# Editing an antibody Fv against an HMA domain-containing protein

The site on this HMA domain-containing protein posed a problem of mixed chemistry. Its helices were rich in lysine and arginine, whose charged tips sit on long, greasy stems, while the neighboring strand and loops offered aromatic rings, polar groups and backbone. All structures and binding outcomes here were computed, and none was measured.

Target: MSRIYHVYALSDRLKAKRIEGEIAKVDGVKDIRISEDLNEMNIEVDTGKISAVMERVVNICSRISYGCEVKYKFI

Starting Fv: VH: EVQLQQSGAELVRPGASVKLSCKASGYTFTDSNIHWVKQTPVHGLEWIGAIDPEYGLTVYNQKFKGKATLTADISSTTAYMELRSLTSEDSAVYFCISLIYGEPNDYWGQGTTLTVSS VL: DIVMTQSPSSLAVSAGEKVTLSCKSSQSLVLKSNGINALAWYQQKPGLSPTLLIYWGSKRHSGVPDRFTGSGSGTDFTLTITSVQAEDLAVYYCKQDLDLATFGGGTKLEIK

The predicted pose of the binder on its target:
Amino acid sequence: MSRIYHVYALSDRLKAKRIEGEIAKVDGVKDIRISEDLNEMNIEVDTGKISAVMERVVNICSRISYGCEVKYKFI
Amino acid sequence: EVQLQQSGAELVRPGASVKLSCKASGYTFTDSNIHWVKQTPVHGLEWIGAIDPEYGLTVYNQKFKGKATLTADISSTTAYMELRSLTSEDSAVYFCISLIYGEPNDYWGQGTTLTVSS
Amino acid sequence: DIVMTQSPSSLAVSAGEKVTLSCKSSQSLVLKSNGINALAWYQQKPGLSPTLLIYWGSKRHSGVPDRFTGSGSGTDFTLTITSVQAEDLAVYYCKQDLDLATFGGGTKLEIK
């Protein structure tokens, strides 16, 4: 299942690529893309794994990019 | 203590290539991006590009594509910049900069002076 | 490309005076996601490497004296030094890192 998140405080394209690469290694992640404007990410996750995956995603983002946060985008 | 130690001054002929080095210590090298900057009296500081050592990913200022090539060696914690087809316009001080993940600060090497003399 | 323009190119002042340095960008440097300005100020003393003074437009880096103040938003940014000291002799650069990175041309500050 795919989920879209708002990404905050990410301006560095190289860090964005690093974040995508690290998230792609997380168990249960099928696909990950950060938008070209760096404001959104789309994550495709195995059914039943979204909570564990998102804990890892939040940690990865804040570790790589100072102050970077992700929040679920309500559609 | 975070340190970036750059290679020594270079005197080279036009048309040659040079490979400058930047040895990092005091932190986990793969938890950083390494940037390179050129400094001249005329243009001041010009950003050249950056590398992610873990993934080998690079980004370049369009002005320096074809001139500069950025590489990194994780085992020696060293970043490199090769400048090709040297001309007098390439004479400058070159800095490497580490942007360590999770920090707002950047760490600058001491600079390497390159002189291209005919 | 985002163009960064600094002014003046140089100035000389007496110790204790207030100085104001300008940095203007060709595009807004505001991150739309959170309103942070992707602008930093650097100090380069003679013969040394640049050091970070201000990031995010106005946040003072650790250890930077409080006489250094960054202000402004969007395209217009200012570095203010409220009581210039002899050790403030340097070239000051602004840098955007919203899209890649671009430095301004620098402002040379001299102390009379």

Numbering runs sequentially along each chain, not by an antibody convention. The template means the best design so far.

## 1. VH D52F + VL D97L

VH D52, in CDR-H2, lay against target L14 and formed a salt bridge with target R18. VL D97, in CDR-L3, only grazed target S11. The mutant ranked far lower and was dropped. It could not be placed reliably on the target. Losing the salt bridge was a plausible cause, but the edits were not separated.

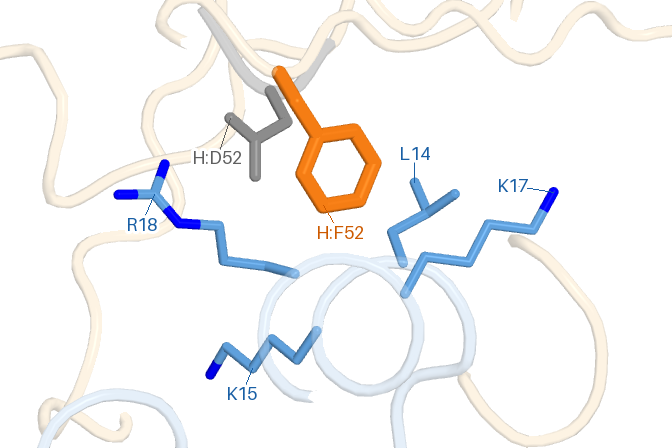
VH D52F near target L14, K15, K17 and R18, with the old side chain gray, the new one orange and target residues blue. Dashes in these pictures mark polar contacts in a single prediction; the text goes by what most predictions agree on, which may be fewer bonds.

## 2. VL N34S

VL N34, in CDR-L1, brushed target Y8 and A9. Serine was predicted to be helpful, and this mutant became the template. S34 settled against Y8, VL I36 met A9, and new hydrogen bonds joined VL S33 to the target N39 backbone and the VH G102 backbone to that of target I64. The smaller side chain may have let the loop sit closer.

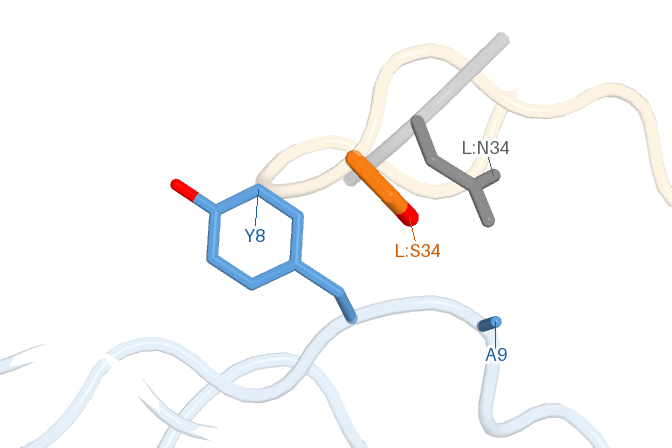
VL N34S beside target Y8 and A9.

## 3. VL Y55T

The framework residue VL Y55 rested against target Y66. With threonine, predicted binding was weaker, so tyrosine stayed. T55 made no lasting contact, probably because it was too short to replace the ring.

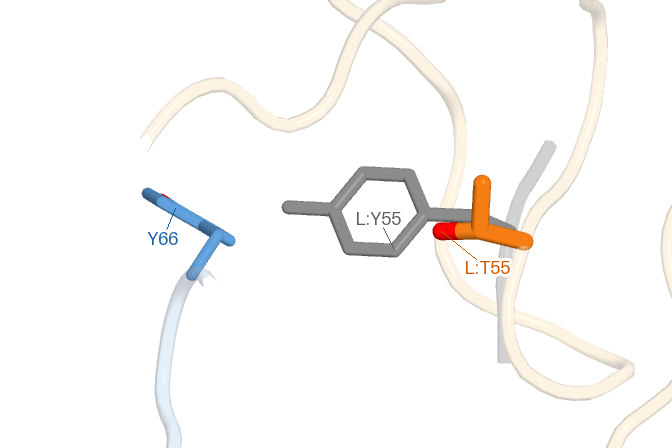
VL Y55T near target Y66.

## 4. VH E54L

VH E54, in CDR-H2, lay along target R18 and paired with its charge in this template. The mutant ranked higher and was carried forward. Leucine kept the packing without the salt bridge, and VL S34 gained a hydrogen bond to the target A9 backbone. With VH D52 available to pair with R18, covering the arginine's stem may have been worth more than another acid.

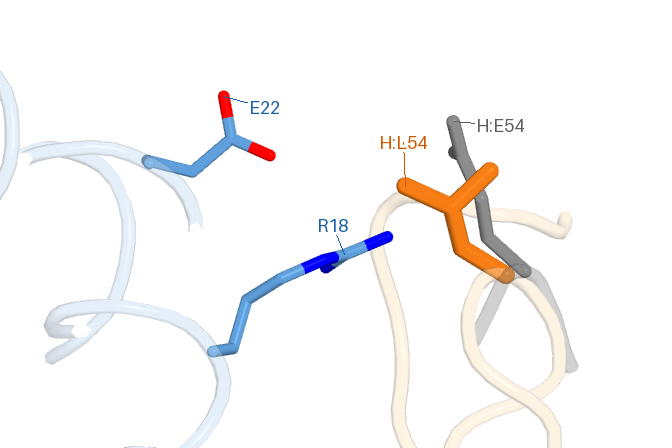
VH E54L near target R18 and E22.

## 5. VH L99D + VL S33G

VH L99, in CDR-H3, scarcely reached target D12, and VL S33, in CDR-L1, leaned on target N39. The pair was predicted to bind more tightly and entered the template. D99 formed a salt bridge with target K15, despite lying near the like-charged D12, while G33 only skimmed target Y8. VH Y55 gained a hydrogen bond to the target G21 backbone, and VL S34 lost its bond to A9. The salt bridge was a likely contributor, though neither edit was made alone.

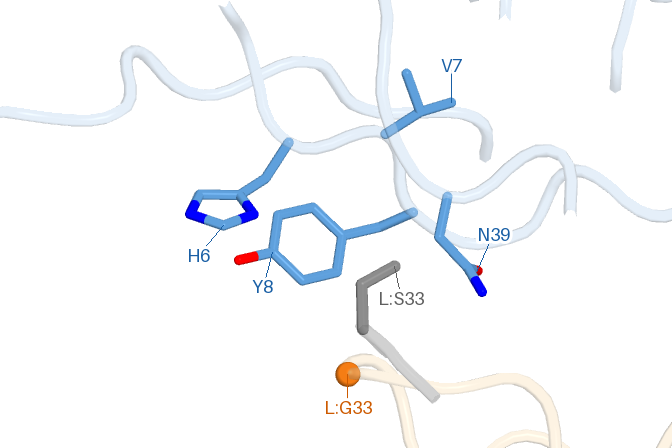
VL S33G near target H6, V7, Y8 and N39.

## 6. VH D99R

VH D99 paired with target K15 and sat close to target D12. Reversing its charge gave a far poorer predicted binder, and aspartate was retained. Arginine bridged to D12 but put positive charge beside K15, and VL D97 lost a backbone hydrogen bond to target S11. Complementing K15 appeared to matter more than complementing D12, although arginine's bulk may also have hurt.

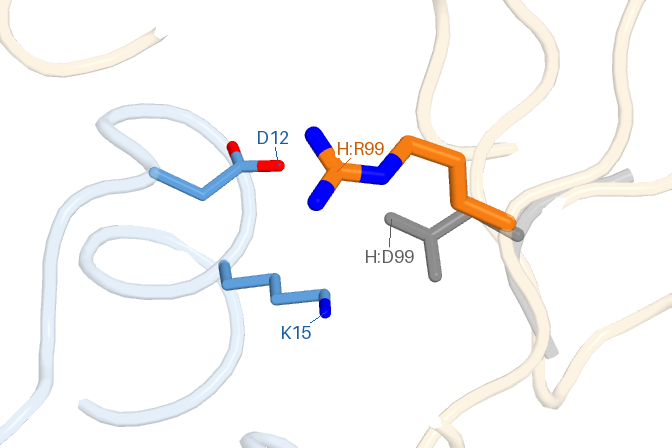
VH D99R near target D12 and K15.

## 7. VH L54E + VH E103D + VH P104F

VH L54 covered target R18. In CDR-H3, E103 grazed target Y66 and P104 lay against it. Predicted binding was much weaker, and the template stood. E54 touched R18 without a salt bridge, D103 had no stable contact, and F104 met Y66 while VL Y55 lost it. Undoing the earlier leucine edit may have cost something, as may crowding around Y66 or removing proline's rigidity.

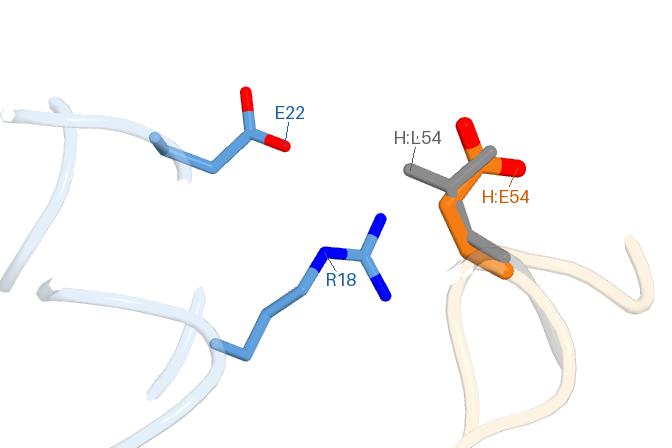
VH L54E near target R18 and E22.

## 8. VH L54Y + VL Y55Q + VL D99G

VH L54 rested on target R18, VL Y55 on target Y66, and VL D99, in CDR-L3, formed a salt bridge with target R13. This mutant ranked lower and was set aside. Y54 kept R18 and hydrogen-bonded to target K25, G99 made backbone hydrogen bonds with target S11 and R13, and VL K59 bonded to Y66. Q55 had no steady partner. The new bonds apparently did not repay the lost ring contact and salt bridge.

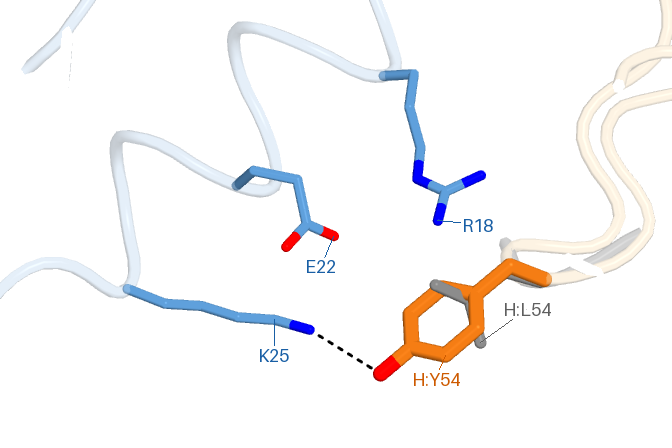
VH L54Y near target R18, E22 and K25.

## 9. VH G102Q

VH G102, in CDR-H3, bonded backbone to backbone with target R63. Glutamine was predicted to be harmful, so glycine remained. Q102 kept that bond and added packing against R63, while VH Y55 lost its bond to the target G21 backbone. The local contacts did not explain the decline; the loop may need glycine's conformational freedom.

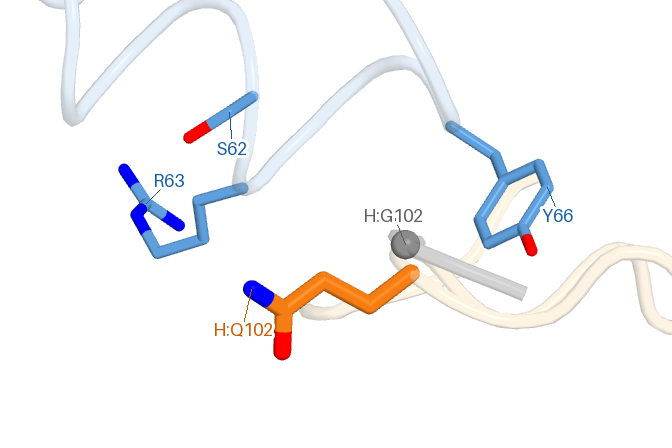
VH G102Q near target S62, R63 and Y66.

## 10. VH L57S + VL G33W + VL L98Y

VH L57, in CDR-H2, lay against target K17. VL G33 skimmed target Y8, and VL L98, in CDR-L3, skimmed target S11. The combination was a better predicted binder and became the template. W33 spread across target H6, Y8 and N39 and hydrogen-bonded to the N39 backbone. S57 still met K17, Y98 remained marginal, and VH Y55 lost a bond to target K25. The tryptophan's broad footprint was the likeliest reason, though the edits came together.

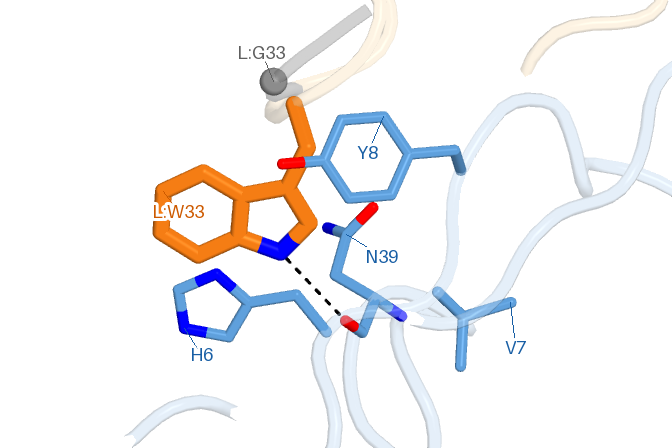
VL G33W near target H6, V7, Y8 and N39.

## 11. VH L54Y

VH L54 still covered target R18. Tyrosine alone left predicted binding about the same, and leucine was kept. Y54 retained the packing, and both it and VH Y55 bonded to target K25, while Y55 lost a bond to the target E22 backbone. Either side chain seemed able to cover R18. This pointed to the VL edits as the problem in mutant 8, albeit on a different template.

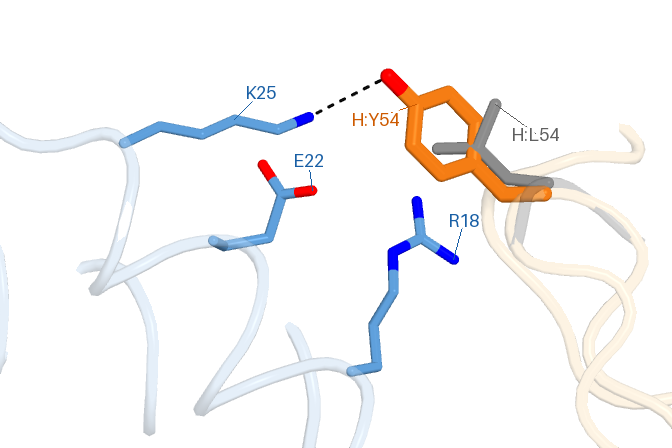
VH L54Y beside target R18, E22 and K25.

## 12. VL W33S

VL W33 spanned target H6, Y8 and N39. Restoring the starting serine was predicted to weaken binding, so the template was unchanged. S33 lay against Y8 alone. This single edit supported the inference that the large ring earned its place by covering the wider patch.

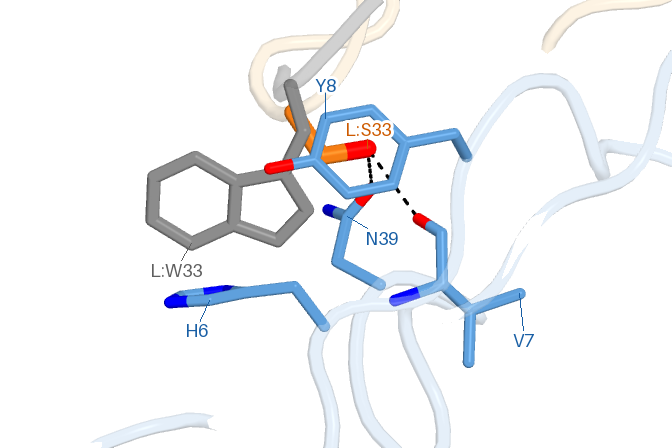
VL W33S near target H6, V7, Y8 and N39.

## 13. VL D97E

VL D97 hydrogen-bonded to target S11 through its backbone. Glutamate was predicted to be harmless but no improvement, and was not adopted. The bond persisted, presumably because it did not depend on side-chain length.

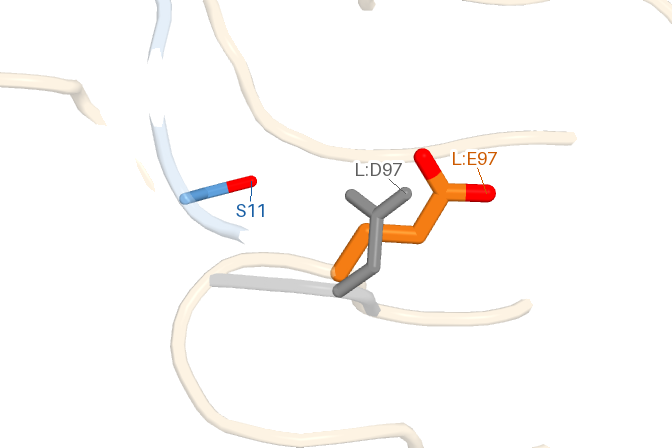
VL D97E beside target S11.

## 14. VH T30Q + VH D31N + VH Y55F

In CDR-H1, the VH T30 backbone bonded to target R18, and D31 brushed target R18 and R63. VH Y55, in CDR-H2, lay over target R18 and G21 and hydrogen-bonded to G21 and target E22. The mutant ranked about level with the template, which stayed. Q30 and N31 reproduced the old contacts, while F55 kept the packing without the hydrogen bonds. The ring therefore seemed more important than its hydroxyl, unless the other edits masked a loss.

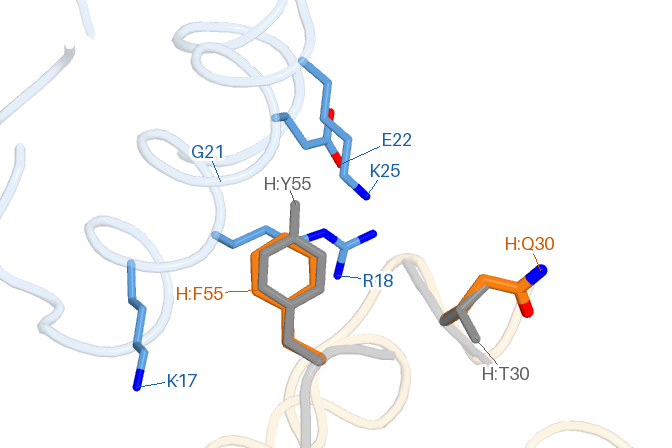
VH Y55F and VH T30Q near target K17, R18, G21, E22 and K25.

## 15. VH D31H + VH Y101R

VH D31 grazed target R18 and R63, while VH Y101, in CDR-H3, nestled against target K15, R18 and I64. The mutant was predicted to bind far more weakly and was discarded. H31 only brushed R18, and R101 only R63. VH G102 lost its backbone bonds to R63 and I64, and VH Y55 its bond to target G21. Replacing a well-packed ring with a cation among basic residues probably dislodged the loop, although H31 could have contributed.

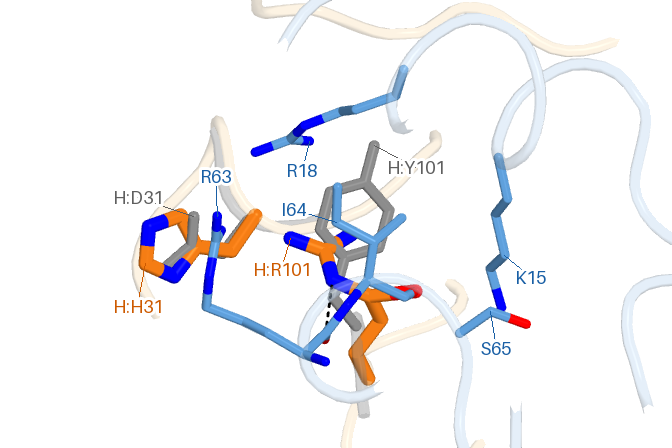
VH Y101R and VH D31H near target K15, R18, R63, I64 and S65.

## 16. VL L100M

VL L100, in CDR-L3, had only slight contact with target R13. Methionine made no clear difference to predicted binding, and leucine stayed. M100 held no steady contact, suggesting that this position contributed little.

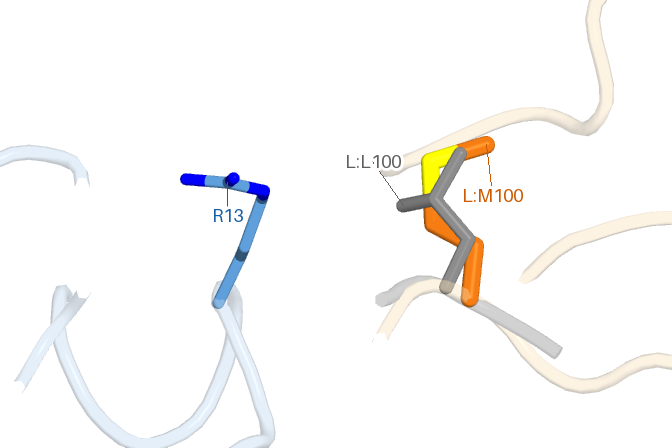
VL L100M near target R13.

## The resulting design

Mutant 10 was the best overall. It ranked far higher than the start and had a confidently modelled interface. It carried VH E54L + L57S + L99D and VL S33W + N34S + L98Y.

Final Fv: VH: EVQLQQSGAELVRPGASVKLSCKASGYTFTDSNIHWVKQTPVHGLEWIGAIDPLYGSTVYNQKFKGKATLTADISSTTAYMELRSLTSEDSAVYFCISDIYGEPNDYWGQGTTLTVSS VL: DIVMTQSPSSLAVSAGEKVTLSCKSSQSLVLKWSGINALAWYQQKPGLSPTLLIYWGSKRHSGVPDRFTGSGSGTDFTLTITSVQAEDLAVYYCKQDYDLATFGGGTKLEIK

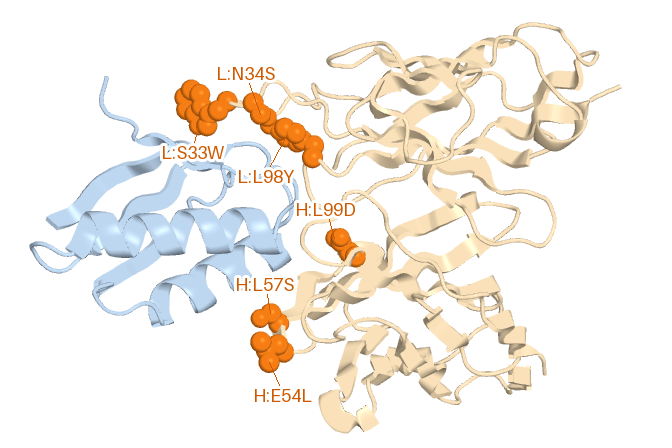
The whole final complex, with the target pale blue, the binder pale orange and side chains that differ from the start as orange spheres.

## What the target wants

Around the basic helices, the predictions favored selectively placed acids alongside uncharged packing groups. VH D99 paired with target K15, while VH D52 and VL D99, edited only in combinations, paired with target R18 and R13. Leucine or tyrosine at VH 54 and aromatic rings at VH 55 and 101 lay against R18, and glycine at VH 102 suited the backbone pairing with target R63 and I64.

Elsewhere, they favored tryptophan at VL 33 over target H6, Y8 and N39, a small serine at VL 34, and tyrosine at VL 55 against target Y66, which VH P104 and VL W56 also contacted.

The predictions argued against positive charge near target K15 and R18, removing the VL 55 ring, shrinking VL W33 and enlarging VH G102. Extra hydrogen bonds or salt bridges did not by themselves ensure stronger predicted binding.